Researcher: The binder covers a surface of aconitate isomerase where glycine-containing loops lead into helices, with methionine, valine and prolines nearby.

The target sequence is: MDRDISGLSSMATRPVLAELSEHIRLVHGLPVRFDSAGGVEIARRVREGAEADLLVLADGALAELEKEGHILEGTTRPLWISQVVAAAAKGTPVPALGSESDLRAALTSAEGIAYSTGPSGTALIDLITRLDLADTLSDRLVQAQPGVPAGSLLASGRADLAFQQHSELMNLPGVVVIGPLPGDTAISSTFSGGVLTASSRPGLAREVLDLLGSDAASRTARARGMRAAGD

The starting minibinder, 77 residues long, is: MSNLDLMNEAAIKIFKEAREEGKGLSREEKEEIIDDYFSKYSSDEQEDLYDIMNGKPFGNGELTDEAKKAIEEFFNS

This is the structural model for those sequences.
């Protein structure tokens, strides 16, 4: 029996890929399986010649691997976008967030601003610094402990505004997602897919990749808090 | 406390808490236990935790000797 069509991915896309792999297997008869780890580790495996057919990574990392010859020419395509969003406690005032000016007002009016650990928390702090608000906000920033959603600090009263990836906030009881950050203040990552040059089955890999980019796949991604790249 | 400090502390906690559960088990079984512990964290945090477990630096930080020891003791238990 031939092995499954195999893919490598970072952790951000693991839930979407697990659901889509099951759908592709059941509906299209293509036995596909993704193995997920940290993005740095996945890139290392690819550079070391990992025997796999497909890759899903953030754009920058995938582009570097493509320049190095690890991605079959012409197969790279954007799939999904993960965004940091702002959220507030249900039943409290929801600030406008449509411009950088609105974001500045929302941040400076908040008494407590929750954010996470991980790369998205770092990105929020970098944004606050770039906006020249680090000193203004220094005693209002509340970092959630690892494993604690930033949105849970809204319910406890530790914060009146929270920032984290949409997927981490969208299903928290008592939390209302306001929306992504506007314009040039956006904190988002585009995840793209490609066929690995190491693949012994590039035709099948391309077929799976097309299914990952389909309208049906886009609905799955949206249900899990990501946007389709065509949105 | 920095994001790196917090994530190293989380890793130490995870591997210490999992030690009795994983004691005497195969490498594969130990990894399944760790996957379960890590699954309680955000996907973003899981990126850092897997990098820590595999001994890779993340962001601008370095893996602490305490985290390395906790990981080694878990997998050698």
């Amino acid at each position: 029996m031939d092995r499954d069509i195999s893919g490598l991915s970072s952790m951000a896309t693991r839930p979407v890929l697990a659901e889509l792999s099951e759908h592709i297997r059941l509906v299209h008869g293509l036995p596909v399986r993704f193995d997920s780890a940290g993005g740095v580790e996945i890139a290392r495996r690819v550079r070391e010649g990992a025997e796999a057919d497909l890759l899903v990574l953030a754009d920058g990392a995938l582009a570097e691997l493509e320049k190095e010859g690890h991605i079959l020419e012409g197969t790279t395509r954007p799939l999904w976008i993960s965004q940091v969003v702002a959220a507030a406690a249900k039943g409290t005032p929801v600030p406008a967030l449509g411009s950088e000016s609105d974001l500045r007002a929302a941040l400076t009016s908040a008494e407590g601003i929750a954010y996470s650990t991980g790369p998205s928390g770092t990105a929020l702090i970098d944004l606050i610094t770039r906006l020249d608000l680090a000193d203004t906000l220094s005693d209002r920033l509340v970092q959630a402990q690892p494993g604690v959603p930033a949105g849970s600090l809204l319910a406890s009263g530790r914060a009146d505004l929270a920032f984290q990836q949409h997927s981490e906030l969208m299903n928290l009881p008592g939390v209302v997602v306001i929306g992504p950050l506007p314009g040039d203040t956006a904190i988002s990552s585009t995840f793209s897919g490609g066929v690995l040059t190491a693949s012994s089955r590039p035709g099948l890999a391309r077929e799976v990749l097309d299914l990952l980019g389909s309208d049906a796949a886009s609905r799955t991604a949206r249900a899990r808090g990501m946007r389709a790249a065509g949105d | 406390m920095s994001n790196l400090d917090l994530m190293n502390e989380a890793a130490i906690k995870i591997f210490k808490e999992a030690r009795e559960e994983g004691k005497g088990l195969s490498r594969e079984e130990k990894e399944e236990i760790i996957d379960d512990y890590f699954s309680k964290y955000s996907s973003d945090e899981q990126e850092d935790l897997y990098d820590i477990m595999n001994g890779k630096p993340f962001g601008n930080g370095e893996l602490t000797d305490e985290a390395k020891k906790a990981i080694e003791e878990f997998f050698n238990s």

Modeller: All structures and binding outcomes here are predictions from modelled interfaces, not measurements. Mutations are in the binder, and the residues they touch are the target's.

Researcher: What do N3V and S42P do? Asn3 touches Thr117 and hydrogen-bonds to Gly118's backbone, while Ser42 meets Glu168.

Modeller: The variant scores below the start. Val3 keeps Thr117 but loses the hydrogen bond, a possible cause, and Pro42 lies against Gly147 instead.

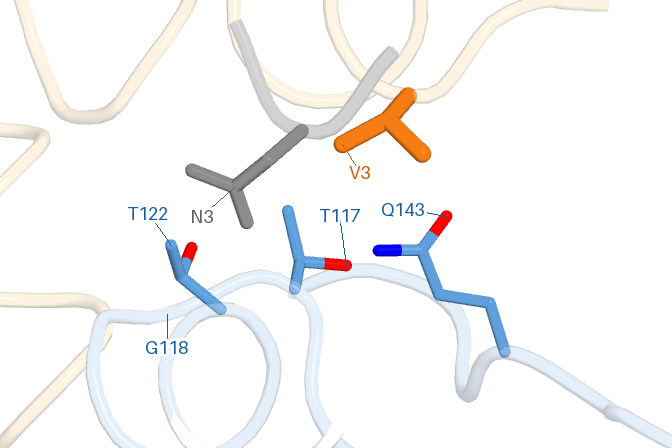
N3V near target Thr117 and Gly118, with the old side chain gray, the new orange and the target blue. These views use one predicted model apiece and draw its polar contacts as dashes; the discussion ignores those that don't recur across predictions.

Researcher: And G22A with E47D? Gly22 has no lasting contact. Glu47, in helix 3, touches Met11 and Gly38 and hydrogen-bonds to the Met11 and Gly39 backbones.

Modeller: Predicted binding is improved, so this becomes the working design. Asp47 keeps those contacts, Ala22 makes none, and binder Asp51 gains a bond to Val40's backbone. The shorter acid may seat the helix closer, though this pair cannot assign credit.

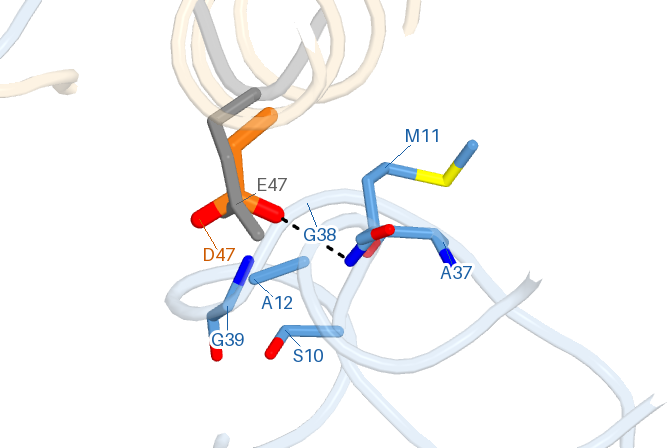
E47D beside target Met11, Gly38 and Gly39.

Researcher: What about Y50K, K56Y and G59N? Tyr50 rests on Met11 and Ala37, loop residue Lys56 meets Val40, Glu41 and the similarly charged Arg44, and Gly59 lacks a partner.

Modeller: Together they give a predicted loss. Lys50 keeps its neighbours, Tyr56 hydrogen-bonds to Arg44, and Asn59 grazes Gly118, Pro119 and Thr122. Perhaps lysine covers Met11 less well than an aromatic ring.

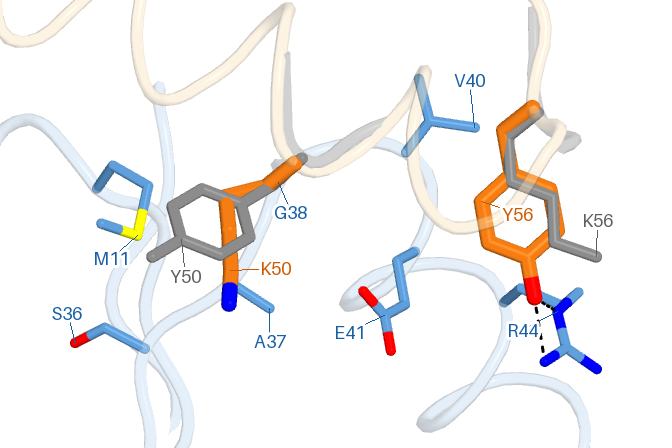
K56Y and Y50K with target Met11, Ala37, Val40, Glu41 and Arg44.

Researcher: Suppose K56Y comes with D48V and N54E? Asp48 only brushes Gly118 and Pro119, and Asn54 touches Glu41.

Modeller: This is expected to be a stronger binder, and all three carry forward. Val48 and binder Phe58 settle against Pro119, while Tyr56 hydrogen-bonds to Arg44. Nonpolar cover and less repulsion at Arg44 may outweigh placing Glu54 beside the target's negative Glu41.

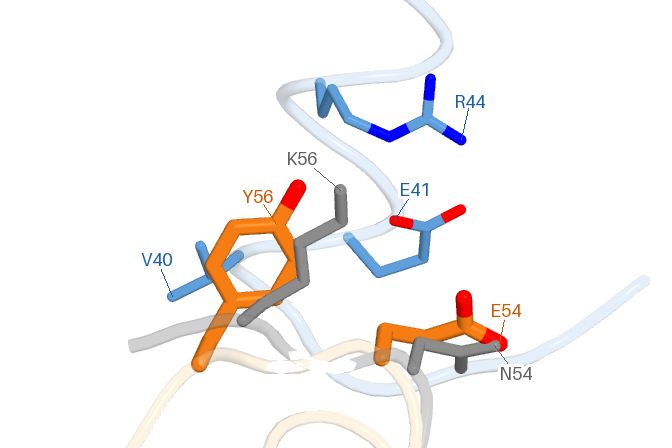
K56Y and N54E near target Val40, Glu41 and Arg44.

Researcher: How does N60G fare? Asn60 sits in a loop without steady target contact.

Modeller: It scores above the working design and is kept. Gly60 also lacks a partner, though binder Met7 now reaches Gly118. Glycine may ease the loop's shape, but direct contacts don't explain the gain.

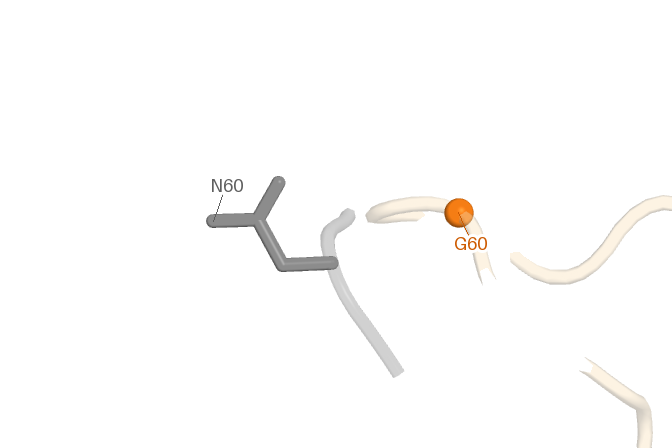
N60G, with no target residue close enough to show.

Researcher: And D51S with Y56F? Asp51 touches Gly38 and Val40 and bonds to the backbones of Gly39, Val40 and Glu41. Tyr56 meets Val40 and Glu41 and bonds to Arg44.

Modeller: Predicted binding is sharply reduced. Ser51 merely skims Gly38, Phe56 touches Glu41 and Arg44 without a hydrogen bond, and binder Asp47 loses its Gly39 bond. Backbone NH groups at the start of a helix welcome a carboxylate, which serine probably cannot replace.

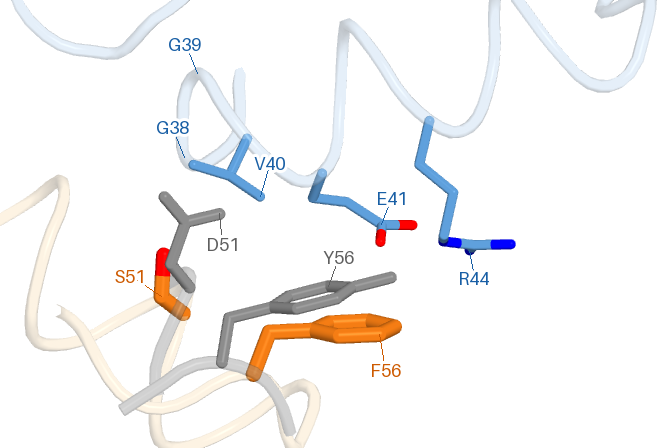
D51S and Y56F beside target Gly38 through Glu41 and Arg44.

Researcher: What of L6V and Q46W? Leu6 leans on Thr117, and Gln46 on Met11.

Modeller: The pair is predicted to destabilize the complex. Yet Val6 adds Pro146, Trp46 adds Pro15, and binder Asp35 forms a salt bridge with Arg14. The contacts leave this loss unexplained.

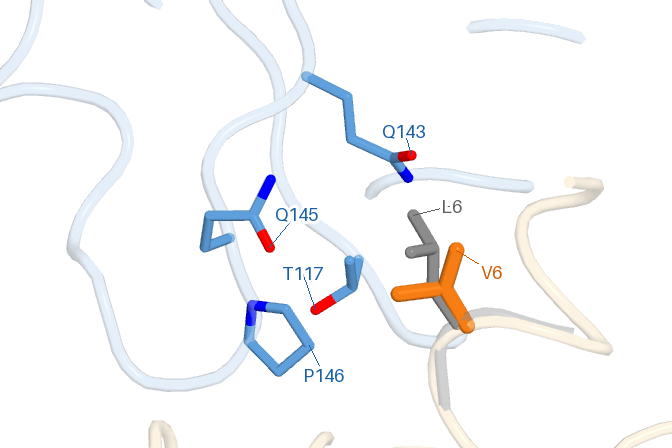
L6V near target Thr117, Gln143 and Pro146.

Researcher: What about D51G, E54D and F58I? Asp51 holds that helix start, Glu54 touches Glu41, and Phe58 covers Gly118 and Pro119.

Modeller: The predicted loss is large. Gly51 loses contact, Asp54 stays beside Glu41, and Ile58 only brushes Val40. Losing both the backbone bonds and the proline cover plausibly explains it.

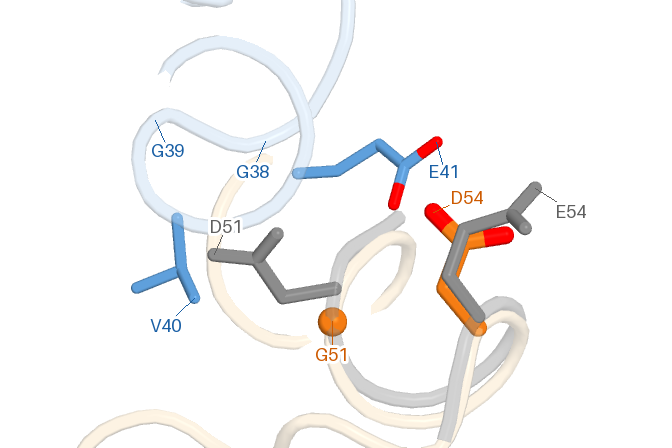
D51G and E54D with target Gly38 through Glu41.

Researcher: And N3L with Y56K? Asn3 now bonds to Thr122 and Gln143 as well as Gly118, and Tyr56 to Arg44.

Modeller: A weaker binder is expected. Leu3 touches Tyr115, Thr117, Thr122 and Gln143 without hydrogen bonds. Lys56 gains a salt bridge to Glu41 but sits near positive Arg44. The new contacts apparently fail to repay the lost bonds.

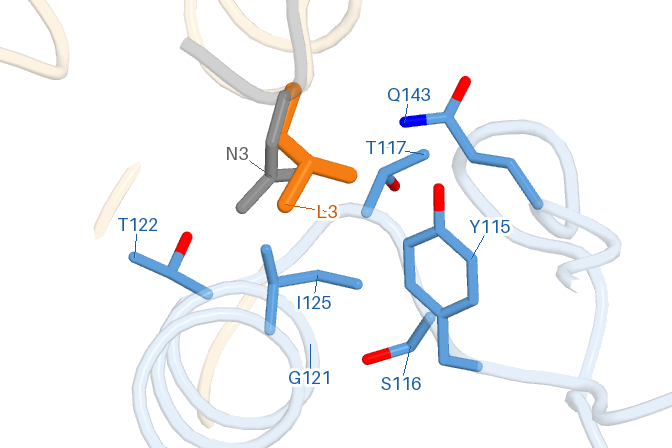
N3L among target Tyr115, Thr117, Thr122 and Gln143.

Researcher: How about S43E and F58K? Ser43's backbone bonds to Glu168, and Phe58 lies over Gly118 and Pro119.

Modeller: This scores far below the working design. Glu43 keeps the bond and reaches Pro15, but brings negative charge beside Glu168, while Lys58 disengages. Both repulsion and lost packing could contribute.

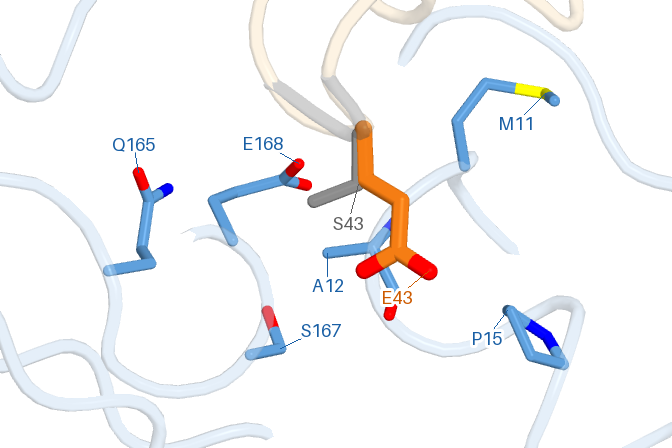
S43E near target Pro15 and Glu168.

Researcher: What if F58K accompanies D47L? Asp47 bonds to the Met11 and Gly39 backbones.

Modeller: Predicted binding is greatly reduced, and the binder shifts position. Leu47 touches Met11 and Ala12, and Lys58 again finds no partner. Leucine's side chain cannot accept hydrogen bonds, which likely compounds the missing ring.

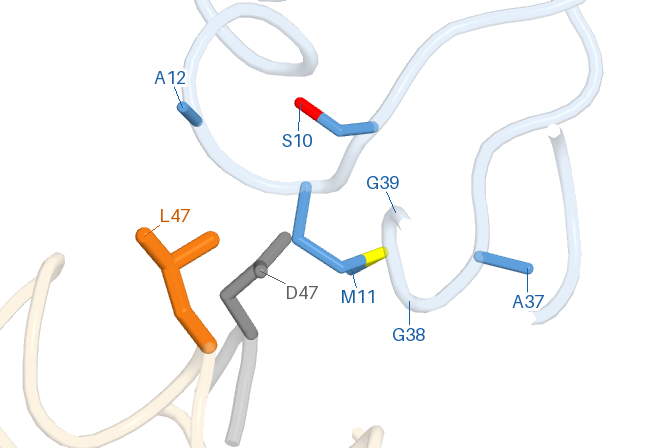
D47L beside target Met11, Ala12 and Gly39.

Researcher: And D47E alone, at those same backbone contacts?

Modeller: That brings a predicted loss. Glu47 keeps both bonds and adds one to Ala12's backbone, but binder Gln46 leaves Met11 and binder Met7 leaves Gly118. This isolates a preference for aspartate, perhaps because extra length disturbs packing elsewhere.

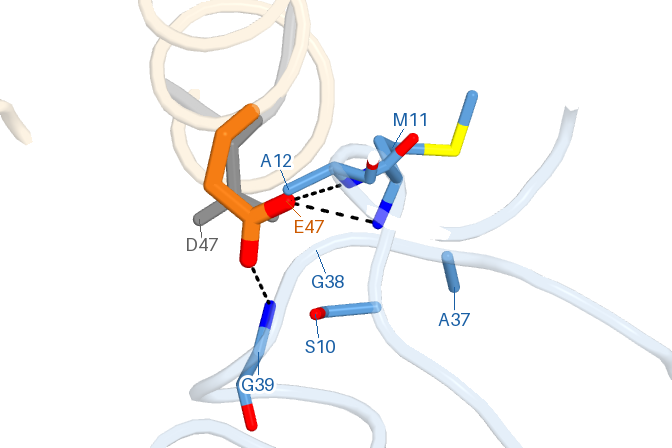
D47E with target Met11, Ala12 and Gly39.

Researcher: What does D51P do, where Asp51 bonds to Gly39, Val40 and Glu41?

Modeller: It is predicted to destabilize the complex severely. Pro51 has no stable contact, the binder moves, and even its Asn3 loses bonds to Gly118 and Thr122. Proline removes the carboxylate and may also distort helix 3.

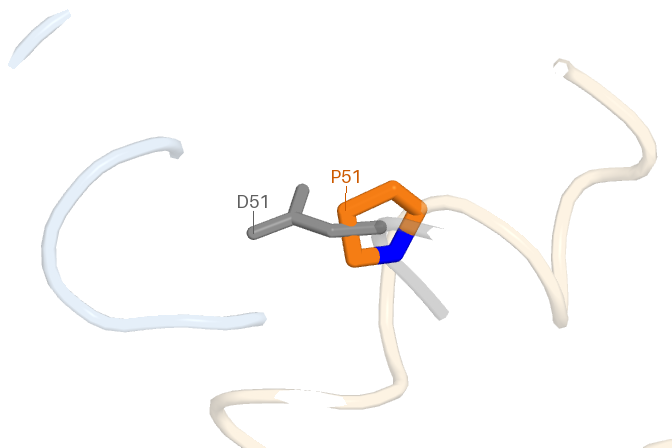
D51P, with the old binder overlaid on the new pose and no target residue close enough to show.

Researcher: And D36E? Asp36, in helix 2, makes no steady contact.

Modeller: Predicted binding is essentially unchanged, and Asp36 stays. Glu36 is likewise unengaged, so its length probably matters little.

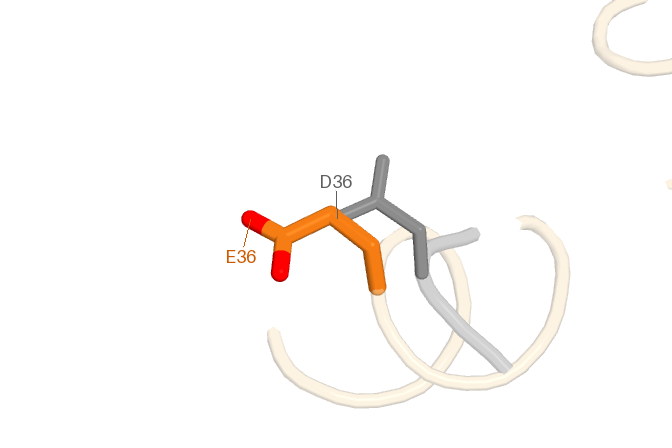
D36E, with no target residue within drawing range.

Researcher: What about M7E, D47L and F58M? Met7 touches Thr117, Gly118 and Pro146, Asp47 bonds to Met11 and Gly39, and Phe58 covers Gly118 and Pro119.

Modeller: This is expected to be a much weaker binder. Glu7 bonds to Gly118's backbone, Leu47 rests on Met11 and Ala12, and Met58 scarcely reaches Thr122. Losing the acid and ring together is again a plausible cause.

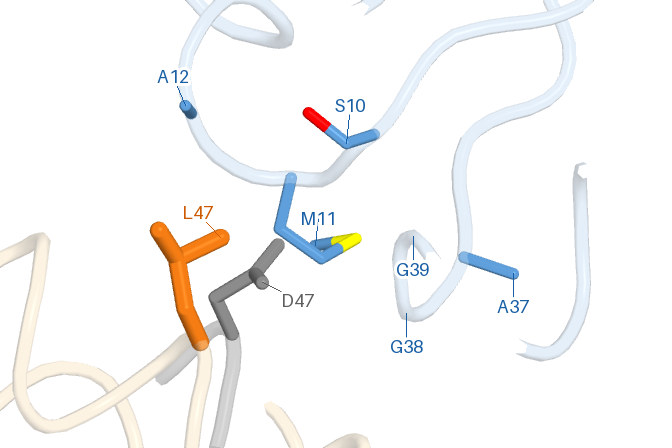
D47L near target Met11, Ala12 and Gly38.

Researcher: How do Y56K, F58P and G60N fare? Tyr56 bonds to Arg44, Phe58 covers Pro119, and Gly60 has no partner.

Modeller: They produce a large predicted loss. Lys56 touches Val40 and the like-charged Arg44, while Pro58 and Asn60 hold nothing. Repulsion, lost packing and an altered loop may all matter.

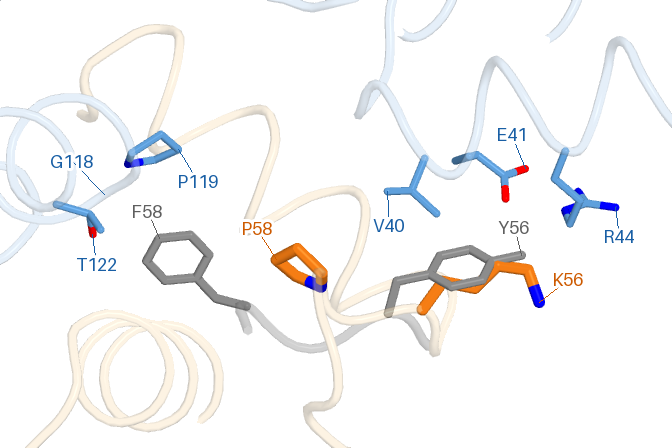
Y56K and F58P with target Val40, Arg44, Gly118 and Pro119.

Researcher: And E45M, D47E and E54K? Glu45 touches Pro146 and bonds to Thr117 and Gly147's backbone. Asp47 holds Met11 and Gly39, and Glu54 adjoins Glu41.

Modeller: The variant scores far below the working design. Met45 touches Thr117 and Gly118 without hydrogen bonds, Glu47 adds Ala12, and Lys54 stays against Glu41. Any charge relief seems outweighed by losing Glu45's bonds and lengthening residue 47.

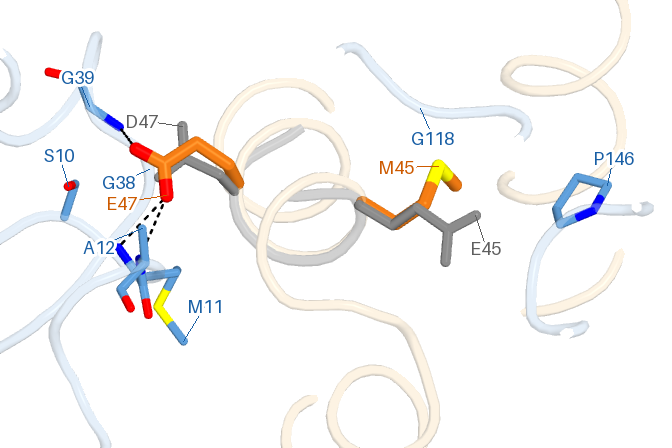
D47E and E45M near target Met11, Gly39, Gly118 and Pro146.

Researcher: What about N3S with E45K? Asn3 bonds to Gly118, Thr122 and Gln143, and Glu45 to Thr117 and Gly147.

Modeller: Predicted binding is much reduced. The binder's placement is too uncertain to describe contacts, though shortening one side chain and reversing the other's charge could disrupt both sets of bonds.

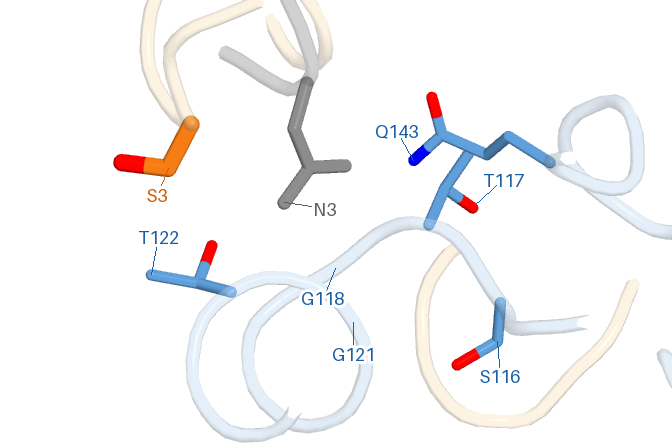
N3S overlaid on the earlier design's pose, near target Thr117, Gly118, Thr122 and Gln143.

Researcher: Which design is best overall?

Modeller: The one carrying G22A, E47D, D48V, N54E, K56Y and N60G. It is expected to be a far stronger binder than the start, and its interface is confidently modelled.

Its sequence is: MSNLDLMNEAAIKIFKEAREEAKGLSREEKEEIIDDYFSKYSSDEQDVLYDIMEGYPFGGGELTDEAKKAIEEFFNS

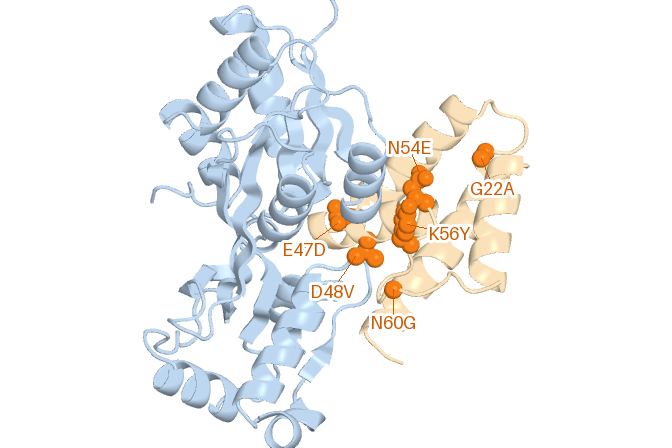
The final complex, with the target pale blue, the binder pale orange and side chains differing from the start as orange spheres.

Researcher: What does this target want from a binder?

Modeller: The predictions favor acids along helix 3 that meet target backbone: Asp51 at Gly39 through Glu41, Asp47 at Met11 and Gly39, and Glu45 at Gly147. Binder Asp44 similarly holds Ser120, though no variant tests it. Around these, they favor polar Asn3, nonpolar Val48 and aromatic Phe58 against the target's 117–122 stretch, Tyr56 bonding to Arg44, and flexible Gly60. Several of these preferences rest on combined mutations.

They disfavor proline or loss of the acid at binder position 51, a longer or nonpolar side chain at 47, and lysine at 45, 56 or 58. Trading hydrogen bonds for extra nonpolar contact also tends to accompany predicted losses.